Interviewer: The starting design is a 78-residue minibinder with this sequence: SPADEEFMMPVMELYMNYSAGEAREVVEKIKEAARRLPLSPMMKRFVRELIEKYERDPENFWDDFYNMIEEWFDLDDQ

Its target is the archaeal large ribosomal subunit protein uL24: MKSKKPKKQRKSQAKKPLHQRKRLVSAHLSKELMESLKRRSIPVRKGDSVKIMRGSFKGKSGKVVKVDLRKASVYIEKITRKKTDGSEVLVPINASNLLVTALDKSDERRLKGTR

Predicted structure:
Amino acid sequence: MKSKKPKKQRKSQAKKPLHQRKRLVSAHLSKELMESLKRRSIPVRKGDSVKIMRGSFKGKSGKVVKVDLRKASVYIEKITRKKTDGSEVLVPINASNLLVTALDKSDERRLKGTR
Amino acid sequence: SPADEEFMMPVMELYMNYSAGEAREVVEKIKEAARRLPLSPMMKRFVRELIEKYERDPENFWDDFYNMIEEWFDLDDQ
Repeated sequence: MKSKKPKKQRKSQAKKPLHQRKRLVSAHLSKELMESLKRRSIPVRKGDSVKIMRGSFKGKSGKVVKVDLRKASVYIEKITRKKTDGSEVLVPINASNLLVTALDKSDERRLKGTR
Repeated sequence: SPADEEFMMPVMELYMNYSAGEAREVVEKIKEAARRLPLSPMMKRFVRELIEKYERDPENFWDDFYNMIEEWFDLDDQ
């Protein structure tokens, strides 16, 4: 005899408190870091060491000094061009052209899971 | 809410542009922005919890910051 009614209690779905679709500026990790962090890319942060993989500055490396989220660009120490007035300005490099080779040492725990 | 959206761009930029040695300065900038904007109760709770984690363990702040961003927001990751 089938007299039981269907169960209809639903758990409330967990809902993220805030909705945001903006992207962090991310770059690929070196092979060593990919194996250590189990990720192919990471959000770039000031103080990270990066290598430029494409463009006029290909092969050069340096520390990140600024990240511009709006332009999806990274500014790297000593990667500059001269303006017409002779001053030097940092060149914005697209993160897709970068390889992260080291994380800032004060960020050693970055992206480790909770325990 | 529009205030919450206006708050989030600067917060993301703080995460990306400050080193772990500058955590105190980042916390102060977050507090200032939160005072300036009429944030929702949910966003006020985010700010309060982030500050509490900083005060409890300042050296772990950047992991806490990222984990809270990821937990509380739907980020588009590559």

How does the binder sit?

Designer: The prediction cannot place it on the target with any certainty. Every structure here, and every effect on binding, comes from computation rather than measurement. Each mutant is built on and compared with the best design so far, the reference.

Interviewer: Is binding impaired by Y18->D, in a binder loop?

Designer: Yes, it is predicted to be impaired. Neither version has a reliable placement, so contacts cannot say why.

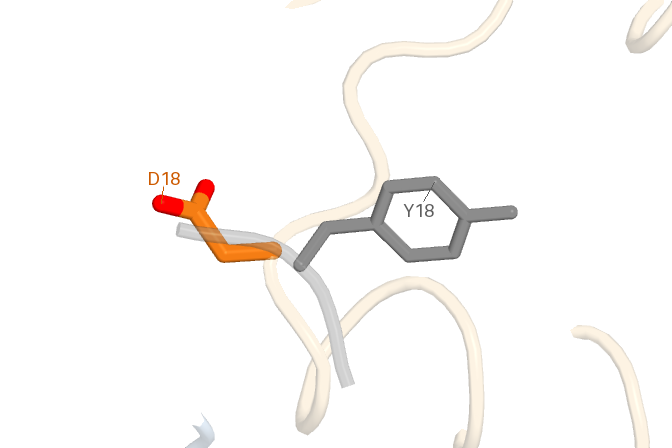
Y18->D has no target residue near enough to draw; close-ups show the old side chain in gray, the new in orange and target residues in blue. These views use one predicted model apiece and draw its polar contacts as dashes; a bond that most other predictions lack is treated as absent in the text.

Interviewer: Tell me what N17->Q, in the binder's helix 1, does to affinity.

Designer: It lowers the predicted affinity. Glutamine carries the same amide one carbon farther out, but with both poses uncertain, I cannot tie the loss to a contact.

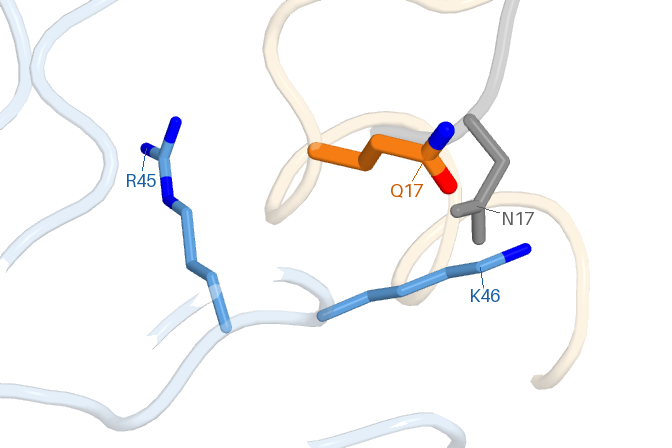
N17->Q near target R45 and K46, with the old binder laid onto the new pose.

Interviewer: Is F73->L, in helix 4, a gain, a loss or neutral for binding?

Designer: A large predicted gain, and this mutant becomes the reference. The binder now has a defined pose, with L73 against target H19 and K22. The smaller, branched side chain may fit there more easily than a rigid ring.

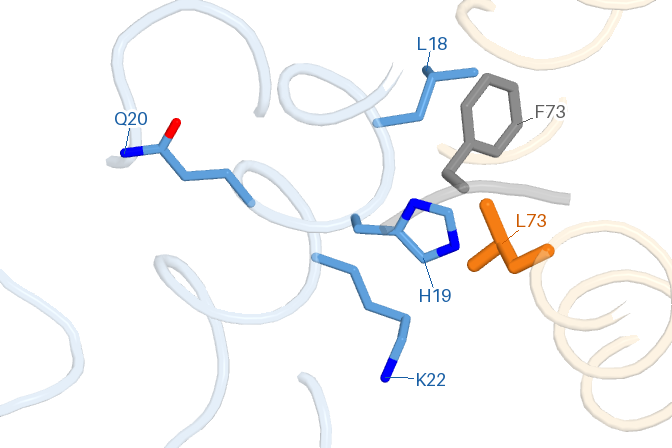
F73->L with target L18, H19, Q20 and K22.

Interviewer: Binder E59, in helix 4, rests against target R109. Does E59->M impair binding?

Designer: Yes, severely, in the prediction. Methionine finds no lasting contact with the target. An acidic side chain probably suits the positive arginine in a way a neutral one cannot.

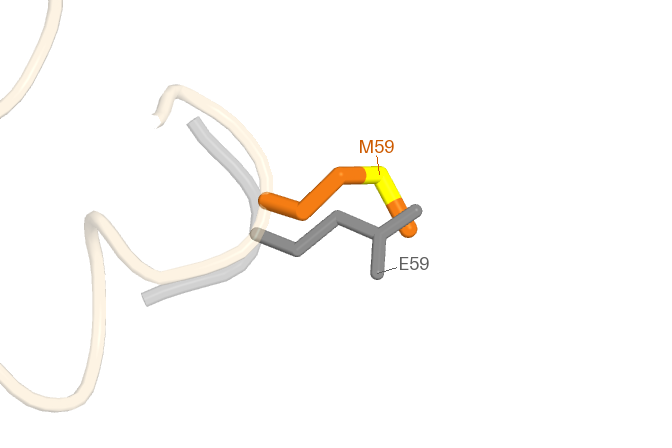
E59->M, with the old binder laid onto the new pose and no target residue near enough to draw.

Interviewer: Binder M9, in helix 1, touches target L18, R21, L69 and R70. What does M9->V do to affinity?

Designer: It lowers the computed affinity. Valine keeps only target L18, so methionine's reach seems to be what spans this patch.

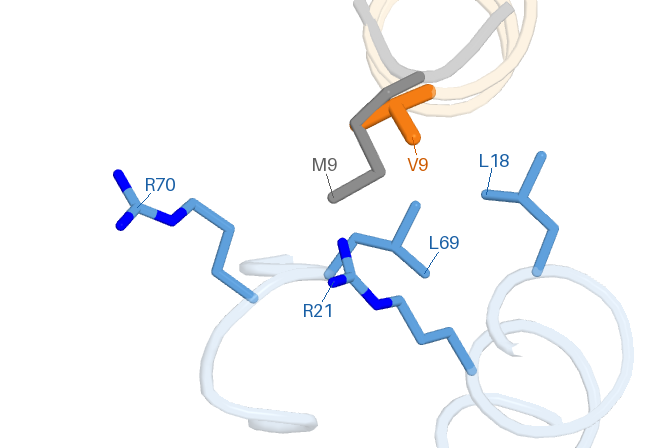
M9->V with target L18, R21, L69 and R70.

Interviewer: Binder Y15, in helix 1, lies against target R45 and hydrogen-bonds to it through its own backbone. How would you label Y15->E?

Designer: A large predicted loss. Glutamate forms salt bridges with target K22 and R45, and its backbone bonds to R45 and R109, but the pose shifts. Binder E13 and M16 gain contacts, while Y18, A20 and N60 lose their links to target R45, S106 and R109, respectively. The new charge pairs apparently fail to repay that rearrangement.

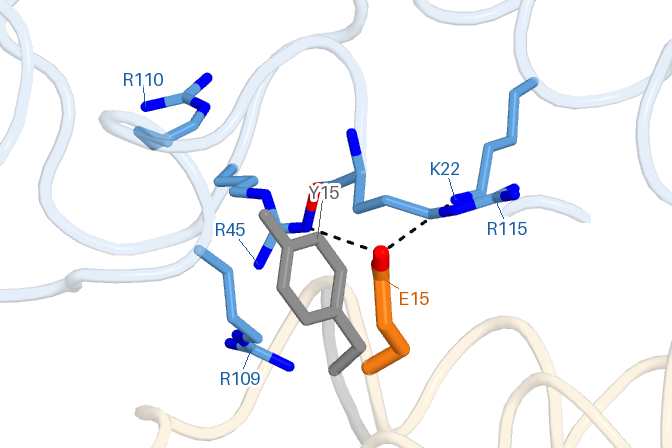
Y15->E with target K22, R45, R109, R110 and R115.

Interviewer: Next door, binder M16 touches target V25, V67 and L69 and shares a backbone-to-backbone hydrogen bond with K46. Is binding impaired by M16->Q?

Designer: Not at all; predicted binding is enhanced, and the swap joins the reference. Glutamine keeps those contacts, adds target L24, and hydrogen-bonds to the backbone of V25 and V44, though binder M9 loses target L69. The amide likely satisfies backbone groups that methionine can only cover.

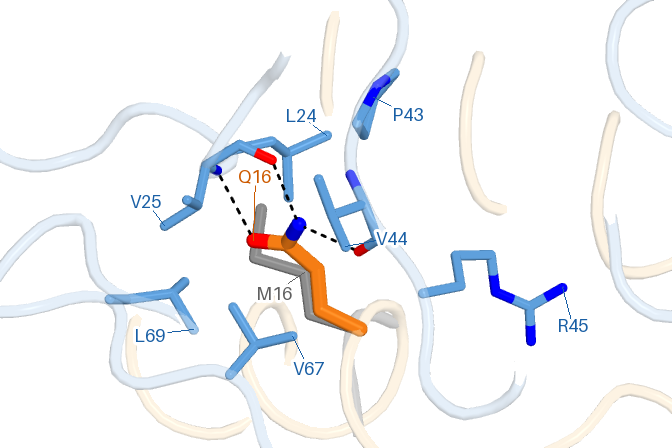
M16->Q with target L24, V25, P43, V44, R45, V67 and L69.

Interviewer: Binder D76, in helix 4, has no consistent partner. Tell me what D76->E does to affinity.

Designer: It leaves predicted affinity about the same, so the reference stands. The longer acid forms a salt bridge with target K22, but such a pair near the chain's end may be worth little.

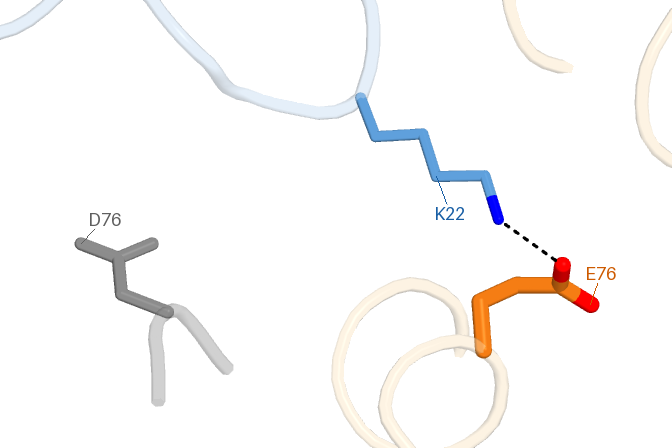
D76->E with target K22, the old binder laid onto the new pose.

Interviewer: Binder Y15 now leans on target L24 as well as R45. Is Y15->S a gain, a loss or neutral?

Designer: A large loss in modelled binding. Serine keeps the backbone bond to R45 but none of the packing. Binder Y66 picks up target R45, while Q16 loses target L69 and D63 loses target R110 and L111. The backbone bond alone seems insufficient.

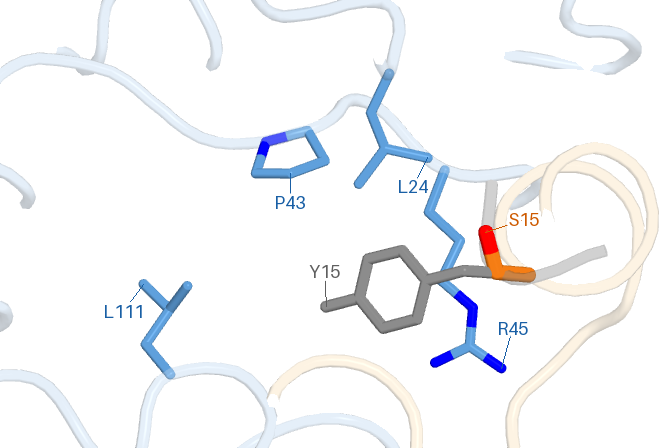
Y15->S with target L24, P43, R45 and L111.

Interviewer: Does Y15->M, replacing the same tyrosine, impair binding?

Designer: Yes, it is expected to. Methionine keeps the backbone bond and touches target L24, P43 and R45. Binder D63 gains packing with target L111, and Q16 loses target L69. The drop is smaller than with serine, suggesting that nonpolar bulk partly substitutes for the aromatic ring.

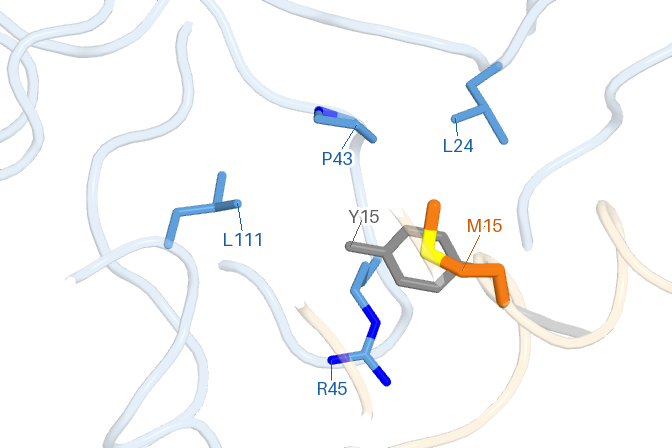
Y15->M with target L24, P43, R45 and L111.

Interviewer: Binder W62, in helix 4, sits against target R45. What does W62->E do to affinity?

Designer: Computed affinity is roughly unchanged, and the reference keeps tryptophan. Glutamate has no stable contact and the binder takes a different pose, so this does not show that the ring is dispensable in the reference pose.

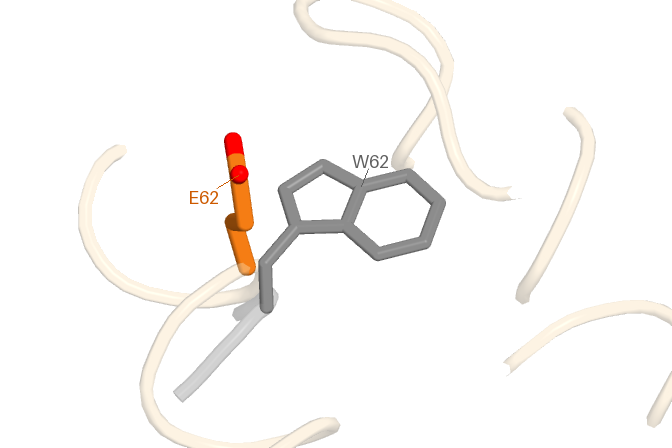
W62->E, with the old binder laid onto the new pose and no target residue near enough to draw.

Interviewer: Binder A20, in a loop, touches target S106. Label A20->P for me.

Designer: Neutral for predicted binding, so alanine stays. Proline touches both target S106 and D107. The loop seems to tolerate its stiffness without profiting from the extra contact.

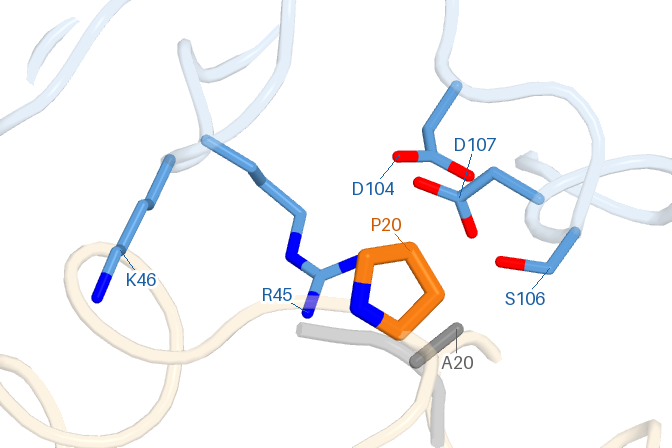
A20->P with target R45, K46, D104, S106 and D107.

Interviewer: Binder N60, in helix 4, only grazes target R109. Is binding impaired by N60->A?

Designer: No, it is predicted to be preserved, and the reference stands. Alanine also just brushes R109, so the amide probably contributes little in this design.

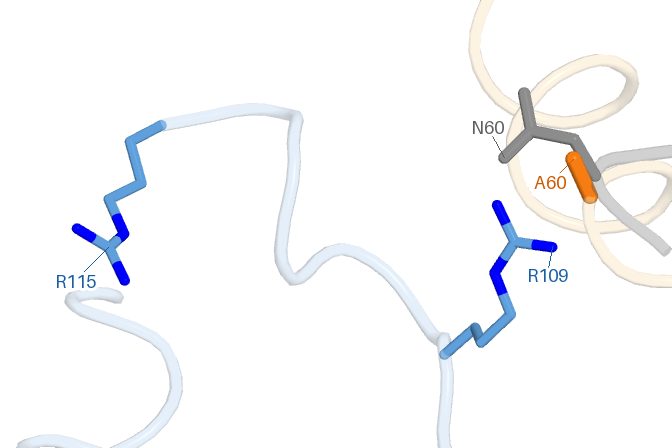
N60->A with target R109 and R115.

Interviewer: Binder N17 now rests on target V67 and hydrogen-bonds to its backbone. Tell me what N17->V does to affinity.

Designer: It lowers predicted affinity sharply, and the binder can no longer be placed reliably. Valine's side chain cannot make that bond and is less comfortable in a helix. Since glutamine also fares worse, in the starting design, both the amide and its reach may matter.

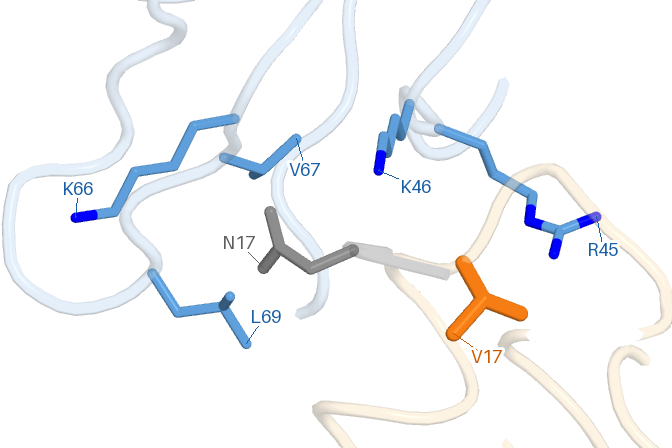
N17->V laid onto the earlier design's pose, with target R45, K46, K66, V67 and L69.

Interviewer: Binder E70, in helix 4, makes glancing contact with target L24. Is E70->H a gain, a loss or neutral?

Designer: Neutral by prediction, and it is not carried forward. Histidine settles against L24, while binder M12 loses target R23. The two changes may offset each other.

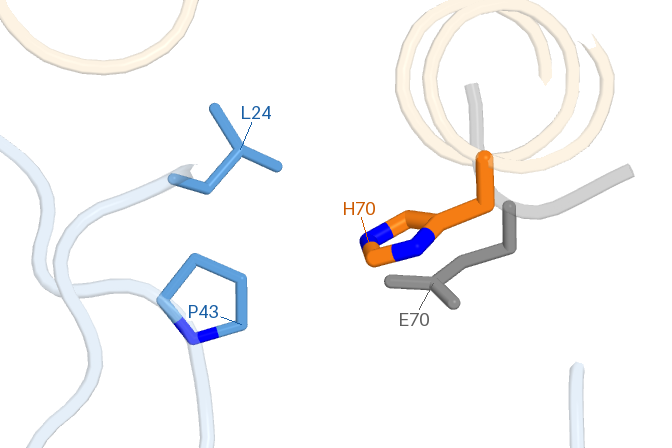
E70->H with target L24 and P43.

Interviewer: In the same helix, binder D63 touches target R110 and hydrogen-bonds to the backbone of L111. Does D63->E impair binding?

Designer: No, modelled binding holds about level, and aspartate stays. Glutamate keeps the R110 contact without the hydrogen bond, which suggests that bond is not essential.

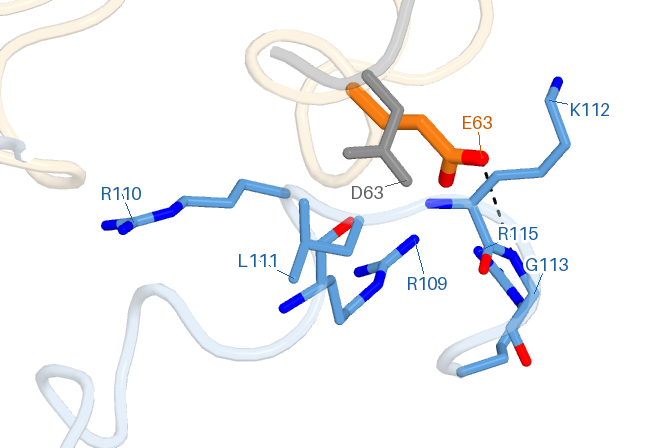
D63->E with target R109, R110, L111, K112, G113 and R115.

Interviewer: Back at binder W62, against target R45, what does W62->Y do to affinity?

Designer: It lowers the expected affinity. Tyrosine still touches R45, but the pose shifts. Ring size alone cannot explain this, because glutamate has no ring and is tolerated in another pose. The contacts leave the cause open.

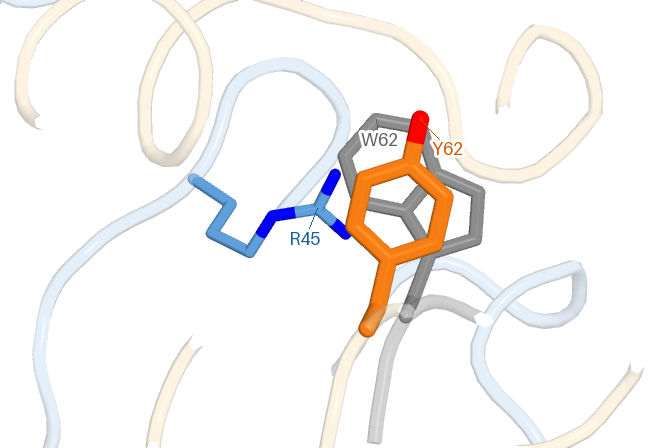
W62->Y with target R45.

Interviewer: Binder F65, in helix 4, makes no sustained contact with the target. How would you label F65->L?

Designer: A predicted gain, and it becomes the reference. Leucine has no regular target partner either, so direct contacts do not explain it. It might alter how the binder's own helices pack.

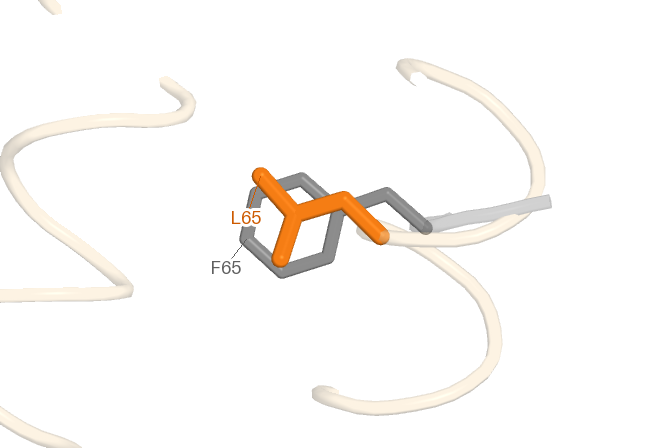
F65->L, with no target residue near enough to draw.

Interviewer: In this reference, binder D76 forms a salt bridge with target K22, and its backbone hydrogen-bonds to target K16. Is binding impaired by D76->M?

Designer: No, predicted binding is preserved, and aspartate stays. Methionine holds neither contact, and binder E5 also loses its packing and salt bridge with target K22. As with D76->E, charge pairing at this lysine appears to count for little.

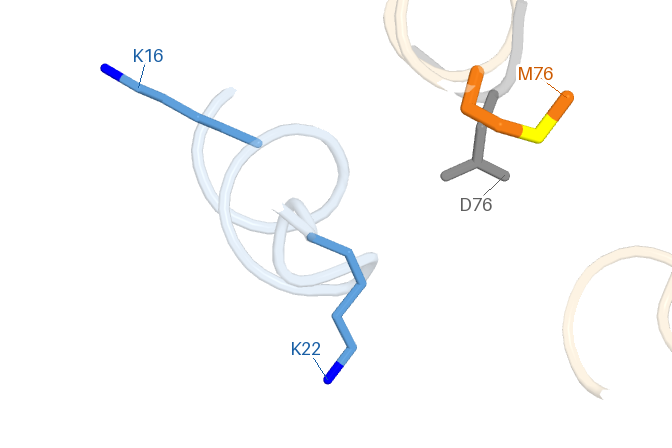
D76->M with target K16 and K22.

Interviewer: Which design is best overall?

Designer: The one carrying M16->Q/F65->L/F73->L. It is predicted to bind far better than the start, with a confidently modelled interface. Its sequence is: SPADEEFMMPVMELYQNYSAGEAREVVEKIKEAARRLPLSPMMKRFVRELIEKYERDPENFWDDLYNMIEEWLDLDDQ

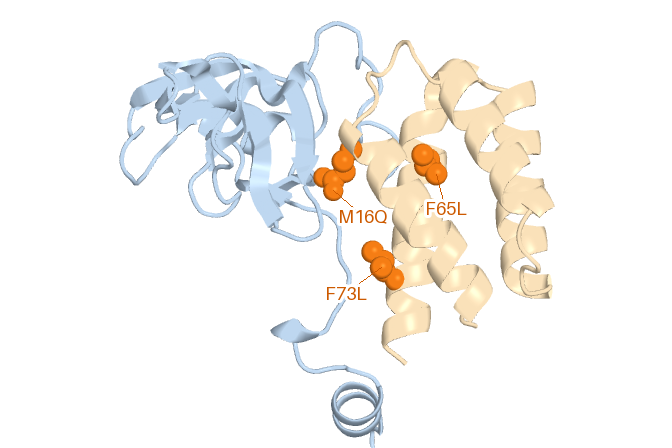
The whole final complex, with the target pale blue, the binder pale orange and side chains that differ from the start as orange spheres.

Interviewer: What does this target want from a binder?

Designer: The predictions favor an interface built from helices 1 and 4, with binder positions 15 to 17 at its heart. They prefer tyrosine at 15, against target L24, P43 and R45. Glutamine at 16 bonds to the target backbone at V25 and V44, and asparagine at 17 does so at V67. Even among these nonpolar target residues, well-placed amides find partners in the main chain.

Around that center, they favor a long methionine at binder position 9, an acid at 59 facing target R109, and leucine over phenylalanine both at 73, by target K22, and at 65, which has no direct partner. Tryptophan at 62 does better than tyrosine against target R45. Binder positions 20, 60, 63, 70 and 76 tolerate the swaps tried.

The predictions argue against shrinking or charging binder position 15, lengthening or removing the amide at 17, shortening 9, putting aspartate at 18, or trading the acid at 59 for methionine. Although the site is rich in lysine and arginine, an added salt bridge is no assurance of better predicted binding.